# Nanobody mutations at the interface with a Chitinophagales ATP-dependent zinc protease

The target was an ATP-dependent zinc protease from Chitinophagales.

Target sequence: MKKDFRHIIGRTDKVDFPELDLYNIEAKIDSGAYTSSIHCENVMAFYSQNDHYVSFTIYDKEMPITKEGKVFASKQVKNSFGQIEYRYSINTVINLFGENYIIELALTNRSSMKFPVLLGRKLLRDHFIVDVTRQNLSYREKIKKQVNAEKPYKPGTKKDRLQ

Starting nanobody (VHH) sequence: QVQLQESGGGLVQAGDSLRLSCAASGRTFSINFMGWFRQAPGKEREFVAGIFWNSDYTHYADFVKGRFTISRDNVKNTVYLQMNSLKPEDTAVYYCAAATRPVKLSGSEGYDYWGQGTQVTVSS

Structure prediction before any mutation:
Amino acid sequence: MKKDFRHIIGRTDKVDFPELDLYNIEAKIDSGAYTSSIHCENVMAFYSQNDHYVSFTIYDKEMPITKEGKVFASKQVKNSFGQIEYRYSINTVINLFGENYIIELALTNRSSMKFPVLLGRKLLRDHFIVDVTRQNLSYREKIKKQVNAEKPYKPGTKKDRLQ
Amino acid sequence: QVQLQESGGGLVQAGDSLRLSCAASGRTFSINFMGWFRQAPGKEREFVAGIFWNSDYTHYADFVKGRFTISRDNVKNTVYLQMNSLKPEDTAVYYCAAATRPVKLSGSEGYDYWGQGTQVTVSS
């Protein structure tokens, strides 16, 4: 019997997407969703040199930041007015517990400003066990390691509080 | 449903360069991430480099330190590993692997398809 190397992850965390240059983004662990998602606006697909891209705007501390990514998947859906809409996803990297994971992110327009990222079962199922009584476990580990690395680099978001 | 075939291995001297190729066939549209791994005799298989099938993100193990470059040609469904400044410590069987779902980049778990490997031997 081999050891289970899955991390315990809480109901919420602050996560990093290094490929997108996004750090400490509020995330909710959502075992009811299959595909992870990120809240964004102005989702626009386009083709460039035979590749399918998507442009989208995310908010980092209320600052709008426009990113582009290659489309990984698209779905045709019908909205409540009967109009055809396309939903897009990208692949990117998420850092959790000091480890990088590839992740699919659906690009959705959600009203939740508190948790712009939802982490779904596609990421969770092989790597994490969810403890709904805990939060910020990955973020706390990251802060602890930064202090131990003896770097005087303080980007202005050092967090000492539970929440 | 996906087949991977490595090529380009061989015997070279320290300081030489070598380019490995990994040709993918079958249901290549399902590939999410491609990785190169290596295994020296008596050692664990270790990650070398990886690339998203549909983006320009690349990831390298610390030991390559700018000596290796991963790239892809999606027209040919081929991923390359350009290995420069080879050292005897780089001697290993090199494997190409493909994942169709999220994987942890620090390990080999979750890669669905593997090639048979190509030998790289670096003499001093």
């Amino acid at each position: 019997m081999k050891k289970d190397f899955r991390h315990i992850i809480g109901r919420t965390d602050k996560v990093d997407f290094p490929e997108l240059d996004l750090y400490n983004i509020e995330a909710k662990i959502d075992s009811g969703a299959y595909t992870s998602s990120i809240h964004c606006e102005n989702v626009m697909a386009f083709y460039s040199q035979n590749d399918h891209y998507v442009s989208f705007t995310i908010y980092d501390k209320e600052m709008p930041i426009t990113k582009e990514g290659k489309v990984f998947a698209s779905k045709q859906v019908k909205n409540s007015f009967g109009q055809i809409e396309y939903r897009y996803s990208i692949n990117t990297v998420i850092n959790l517990f000091g480890e990088n994971y590839i992740i699919e992110l659906a690009l959705t327009n959600r009203s939740s400003m508190k948790f712009p990222v939802l982490l779904g079962r596609k990421l969770l199922r092989d790597h994490f066990i969810v403890d709904v009584t805990r939060q910020n476990l990955s973020y706390r580990e990251k802060i602890k390691k930064q202090v131990n690395a003896e770097k005087p680099y303080k980007p202005g978001t050092k967090k000492d509080r539970l929440q | 449903q996906v087949q991977l075939q490595e090529s380009g291995g061989g015997l070279v001297q320290a300081g030489d360069s070598l380019r490995l190729s990994c040709a993918a066939s079958g249901r290549t549209f399902s590939i999410n991430f491609m990785g190169w791994f290596r295994q020296a005799p008596g050692k664990e298989r270790e990650f070398v480099a990886g690339i998203f099938w549909n983006s320009d993100y690349t990831h390298y193990a610390d030991f390559v330190k700018g000596r290796f470059t991963i790239s892809r040609d999606n027209v040919k469904n081929t991923v390359y590993l350009q290995m420069n400044s080879l050292k005897p410590e780089d001697t290993a069987v090199y494997y190409c692997a493909a994942a169709t779902r999220p994987v942890k980049l620090s390990g080999s778990e979750g890669y669905d398809y593997w090639g048979q490997g190509t030998q790289v031997t670096v003499s001093s």

All structures and binding effects here were predicted by a model, and experiments might show something different.

## Side chains of CDR2 and CDR3

Lys104Phe, in the binder's CDR3 (numbered sequentially along each chain), was inferior to the starting design by the score. It exchanged a flexible, positive side chain for an aromatic ring. Neither design could be placed reliably on the target, so no contact explained the result, and the start remained the incumbent.

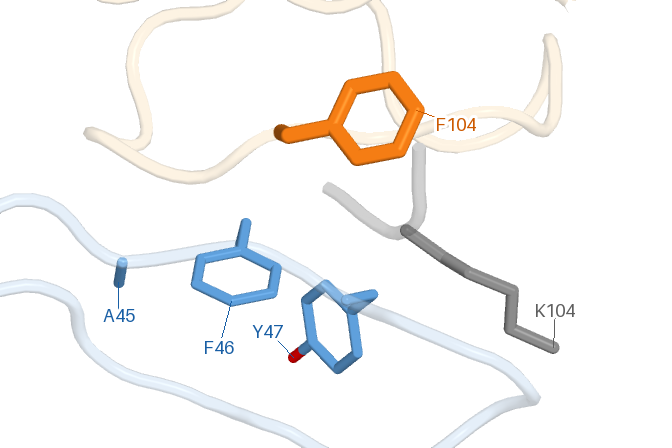
Lys104Phe is shown near target Ala45, Phe46 and Tyr47, with the old binder laid onto the new pose, the old side chain gray, the new one orange and target residues blue. The close-ups each come from a single predicted structure, whose polar contacts are dashed; a bond that most other predictions lack is treated as absent in the text.

Asn54Tyr, in CDR2, was predicted to impair binding. A small amide gave way to a bulky phenol, but the binding mode stayed uncertain and offered no explanation.

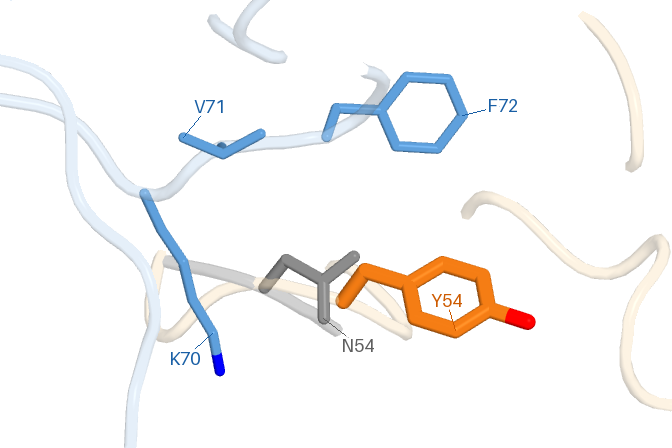
Asn54Tyr is shown with target Lys70, Val71 and Phe72.

The double mutant Asp56Glu and Ser106Trp was disfavored by the calculation. It lengthened an acidic side chain in CDR2 and added a large indole to CDR3. Without a dependable pose or single mutants, neither change could be blamed.

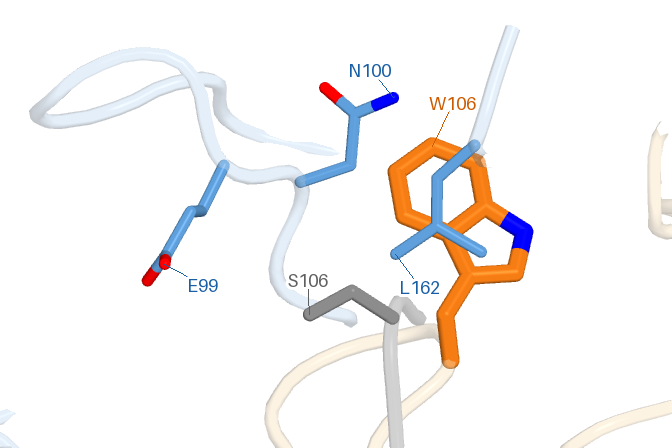
Ser106Trp is shown with target Glu99, Asn100 and Leu162.

With Asn54Leu, predicted affinity fell. Leucine is close to asparagine in size but has no side-chain hydrogen bonding capacity. Like tyrosine at this position, it left the binder's placement unresolved, and the starting design was retained.

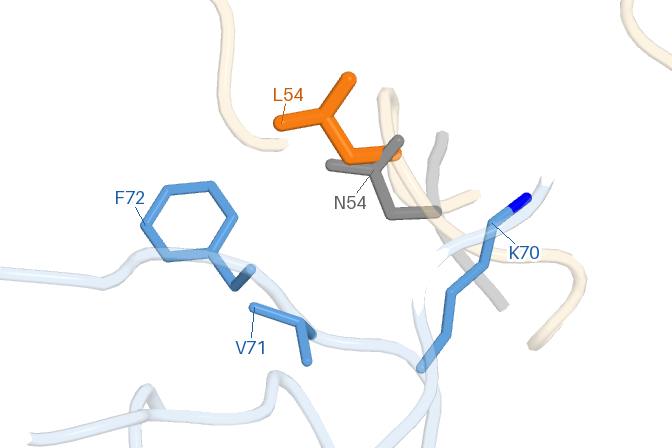
Asn54Leu is shown with target Lys70, Val71 and Phe72.

Phe52Leu, also in CDR2, was predicted to improve binding. The nanobody now adopted a well-defined pose, with its Leu52 resting against target Asn91, Thr92 and Ile102, all in strands. The smaller, branched side chain may have fitted this surface more easily than a rigid ring, although the phenylalanine had no reliable contacts for comparison. This mutant became the incumbent.

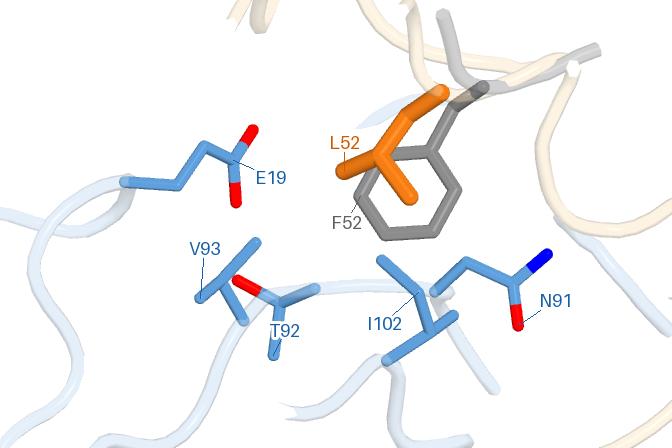
Phe52Leu is shown with target Glu19, Asn91, Thr92, Val93 and Ile102.

## The loops around target strand residues Glu99 to Ile102

Lys104Ile with Leu105Gln made the modelled interaction much weaker. In the incumbent, binder Lys104 formed a salt bridge with target Glu99 and lay against Tyr101. Binder Leu105 contacted target Asn100 and Ile102, and shared a backbone hydrogen bond with Asn100. The mutant had no trustworthy pose. Removing the charge or making a hydrophobic contact polar could each have contributed.

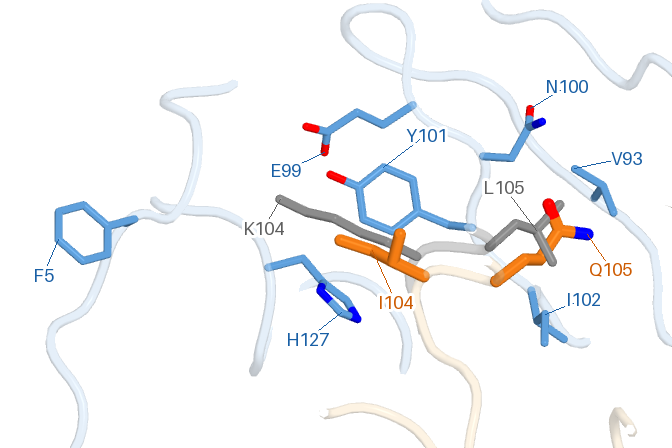
Lys104Ile and Leu105Gln are shown with target residues including Glu99, Asn100, Tyr101 and Ile102.

Phe29Gly and Leu52His together were far inferior by the score. Binder Phe29, in CDR1, had only grazed target Phe72, whereas binder Leu52 had been seated on the target's strands. The mutant could not be positioned with confidence. A polar imidazole may have suited that surface poorly, but glycine could also have loosened CDR1, and the two effects were not separated.

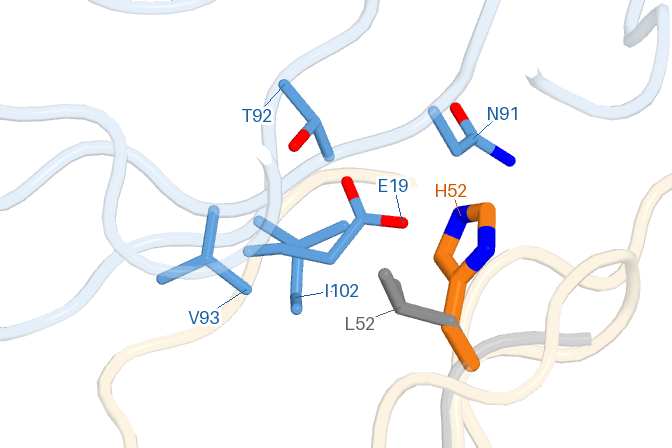
Leu52His is shown with target Glu19, Asn91, Thr92, Val93 and Ile102, with the mutant laid onto the earlier design's pose.

Lys104Glu lowered predicted affinity. The charge reversal put an acid where the binder's lysine had paired with target Glu99, and the pose became uncertain. Repulsion was a plausible cause, as was the loss of the lysine's contact with target Tyr101. Lysine was kept.

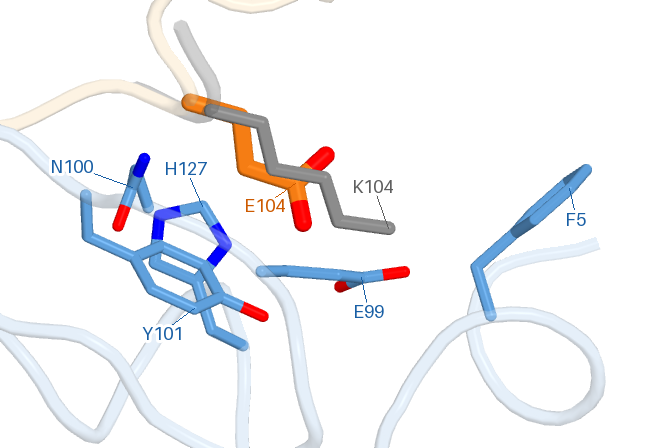
Lys104Glu is shown with target residues including Glu99, Asn100 and Tyr101, with the mutant laid onto the earlier design's pose.

The calculation disfavored Phe33Val combined with Leu105Val. Binder Phe33, in CDR1, and Leu105, in CDR3, had both touched target Ile102, and no reliable placement survived their replacement. Valine preserved hydrophobic character but shortened both side chains, which suggested that reach mattered at one or both positions.

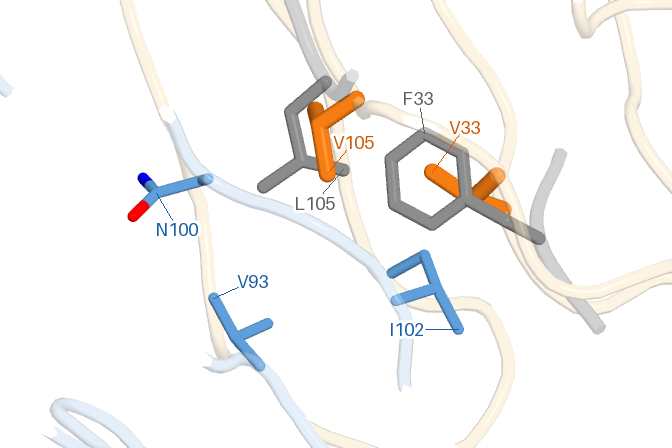
Leu105Val and Phe33Val are shown with target Val93, Asn100 and Ile102.

Tyr57Arg with Val103Arg was predicted to impair binding severely. Binder Tyr57 had leaned on target Glu19 and Val93, while binder Val103 had both packed against target Ile102 and made a backbone hydrogen bond with it. The mutant lacked a credible binding mode. Long, charged side chains were perhaps hard to accommodate beside these nonpolar target residues, though either arginine could have been responsible.

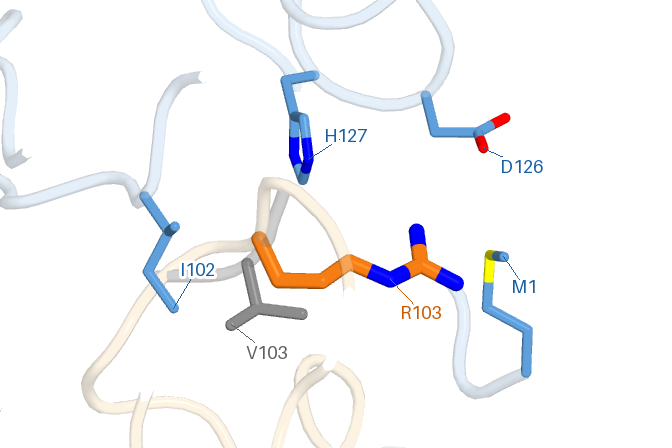
Val103Arg is shown with target Met1, Ile102, Asp126 and His127.

For Asn54Ser together with Lys104Leu, predicted affinity fell sharply. Binder Asn54 had made only glancing contact with target Lys70, Val71 and Phe72. Leucine at binder position 104 could not reproduce the salt bridge to target Glu99, and the pose was again unresolved. The earlier results at position 104 made the lost lysine the likelier cause, without proving it. The incumbent still carried Phe52Leu alone.

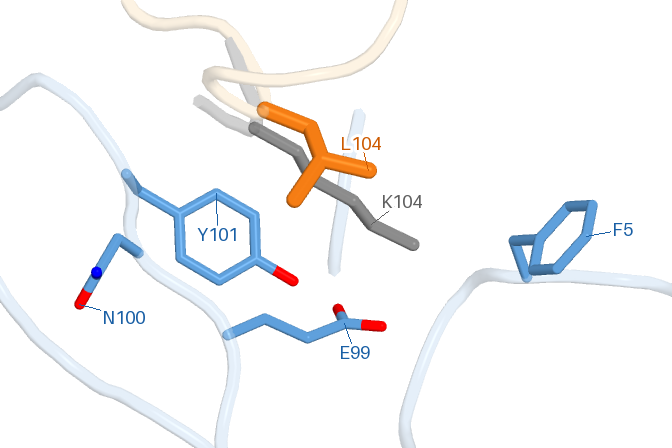
Lys104Leu is shown with target Phe5, Glu99, Asn100 and Tyr101.

## CDR3 along the strand and the helix at target Lys122

Arg101Phe left predicted affinity essentially unchanged. Binder Arg101 had formed a salt bridge with Asp126 in a target loop, and the phenylalanine instead lay against Lys122 in a target helix. One interaction appeared to have been traded for another of similar worth. The mutation was not carried forward.

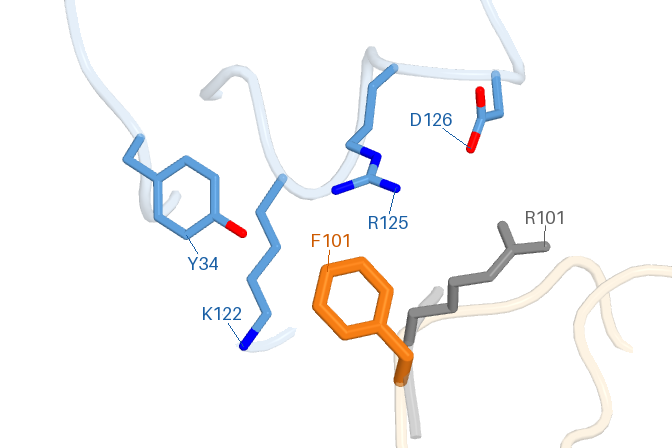
Arg101Phe is shown with target Tyr34, Lys122, Arg125 and Asp126.

Pro102Asp with Val103Ala made the modelled interaction much stronger. Binder Pro102 had contacted target Lys122 and Leu123, with a hydrogen bond from its backbone to target His127. The aspartate gave up that bond but kept the helix contacts, reached target Ile102 and Ile103, and hydrogen bonded to the backbone of target Glu104 and Leu123. Binder Ala103 retained the backbone hydrogen bond with target Ile102 without the valine's packing.

Elsewhere, binder Asn32 shifted its contact from target Phe72 to Ile102, and binder Leu52 from target Ile102 to Glu19. Binder Arg72 also no longer sat near the like charge of target Lys70. A carboxylate is a good acceptor for backbone amides, so the aspartate may have anchored CDR3 between strand and helix while the alanine made room. Neither mutation was tested alone, and both entered the incumbent.

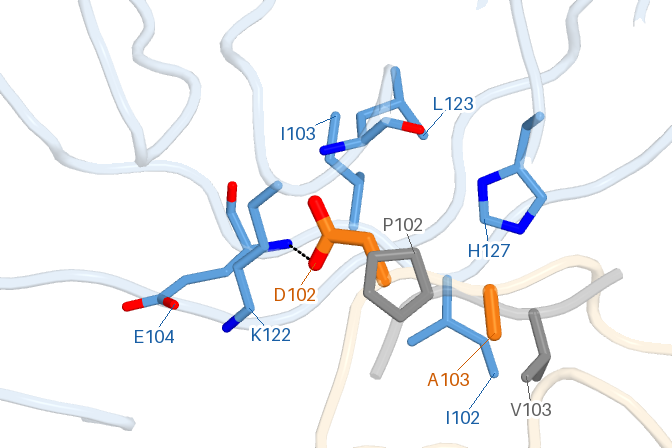
Pro102Asp and Val103Ala are shown with target Ile102, Ile103, Glu104, Lys122, Leu123 and His127.

Leu105Ile was superior by the score. In the incumbent, binder Leu105 now contacted only target Asn100. Isoleucine kept that contact and its backbone hydrogen bond while also meeting target Val93, Tyr101 and Ile102, and binder His59 gained a hydrogen bond to target Asn100. Because the two side chains are isomers, the benefit probably came from shape, with branching nearer the backbone suiting the strand surface. Valine shares that branching but is shorter, and had been tried only alongside Phe33Val. Isoleucine was carried forward.

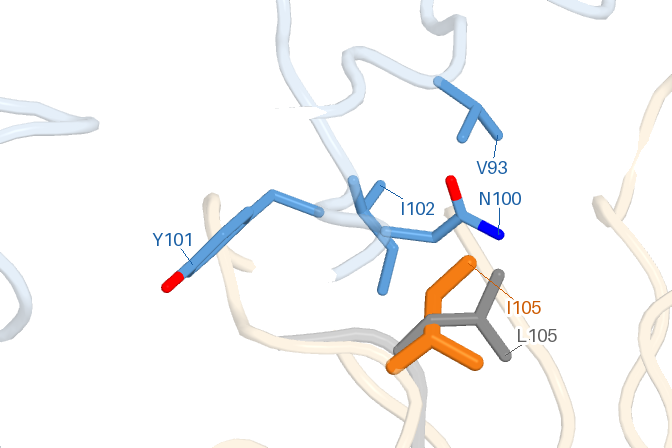
Leu105Ile is shown with target Val93, Asn100, Tyr101 and Ile102.

## CDR1 and CDR2 beside target Lys70 and Phe72

With Asn32Lys and Asn54Ser, predicted affinity rose. Binder Lys32 preserved the asparagine's contacts with target Asn91 and Ile102. It added packing against target Phe72, a hydrogen bond to Asn91 and a salt bridge with Glu104. Binder Ser54 touched target Lys70, as the asparagine had. There was an apparent cost, since binder Asp102 lost a salt bridge with target Lys122 and now lay near the like charge of target Glu104.

The new contacts pointed to the lysine, whose long chain can cover nonpolar surface while delivering a charge, but no single mutant isolated its effect. Both mutations were kept. The tolerance of serine here also fitted the view that Lys104Leu had caused the earlier decline, although the background had since changed.

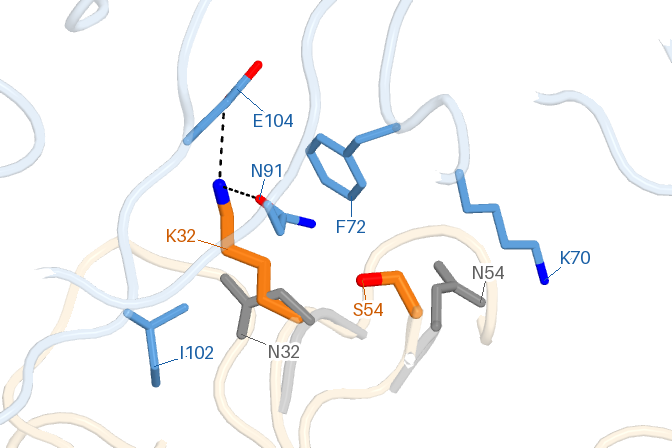
Asn32Lys and Asn54Ser are shown with target Lys70, Phe72, Asn91, Ile102 and Glu104.

## The whole interface

The best design overall combined Asn32Lys, Phe52Leu, Asn54Ser, Pro102Asp, Val103Ala and Leu105Ile. It was far superior to the start by the score, and its interface was predicted with confidence.

Final sequence: QVQLQESGGGLVQAGDSLRLSCAASGRTFSIKFMGWFRQAPGKEREFVAGILWSSDYTHYADFVKGRFTISRDNVKNTVYLQMNSLKPEDTAVYYCAAATRDAKISGSEGYDYWGQGTQVTVSS

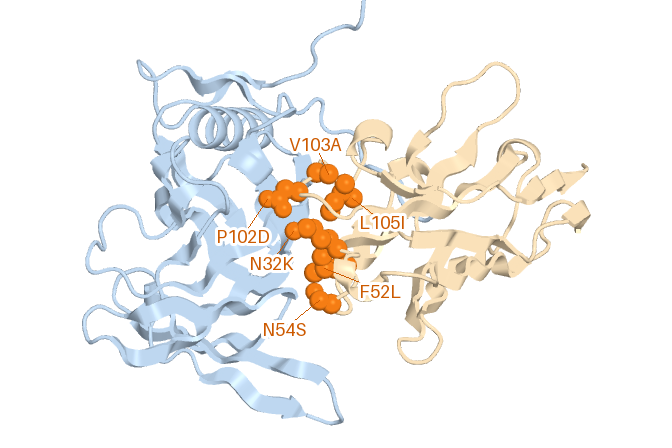
The final complex is shown with the target pale blue, the binder pale orange and the side chains that differ from the start as orange spheres.

The predictions favored a binder whose CDR3 paired with a target strand, through backbone hydrogen bonds from binder positions 103 and 105 to target Ile102 and Asn100. They preferred aspartate at binder position 102 together with a small residue at 103, and isoleucine at 105. Lysine outperformed every replacement at binder position 104, although in the final complex it contacted only target Tyr101, so the earlier salt bridge may not fully explain that preference.

In the binder's other loops, the calculation favored a compact aliphatic leucine at 52, and a long, positive lysine at 32 facing target Glu104, accompanied by serine at 54. The aromatic binder residues Phe33 and Tyr57 covered target Ile102 and Val93, respectively, while binder Ser55, Tyr57 and His59 supplied hydrogen bonds to target Glu19 or Asn100. Binder position 101 tolerated either arginine or phenylalanine.

The predictions argued against phenylalanine at binder position 52, an acid or a hydrophobic residue at 104 and, in the starting background, tyrosine or leucine at 54. On the less direct evidence of paired mutations, they also discouraged glycine at 29 with histidine at 52, glutamine at 105, valines at 33 and 105, and arginines at 57 and 103.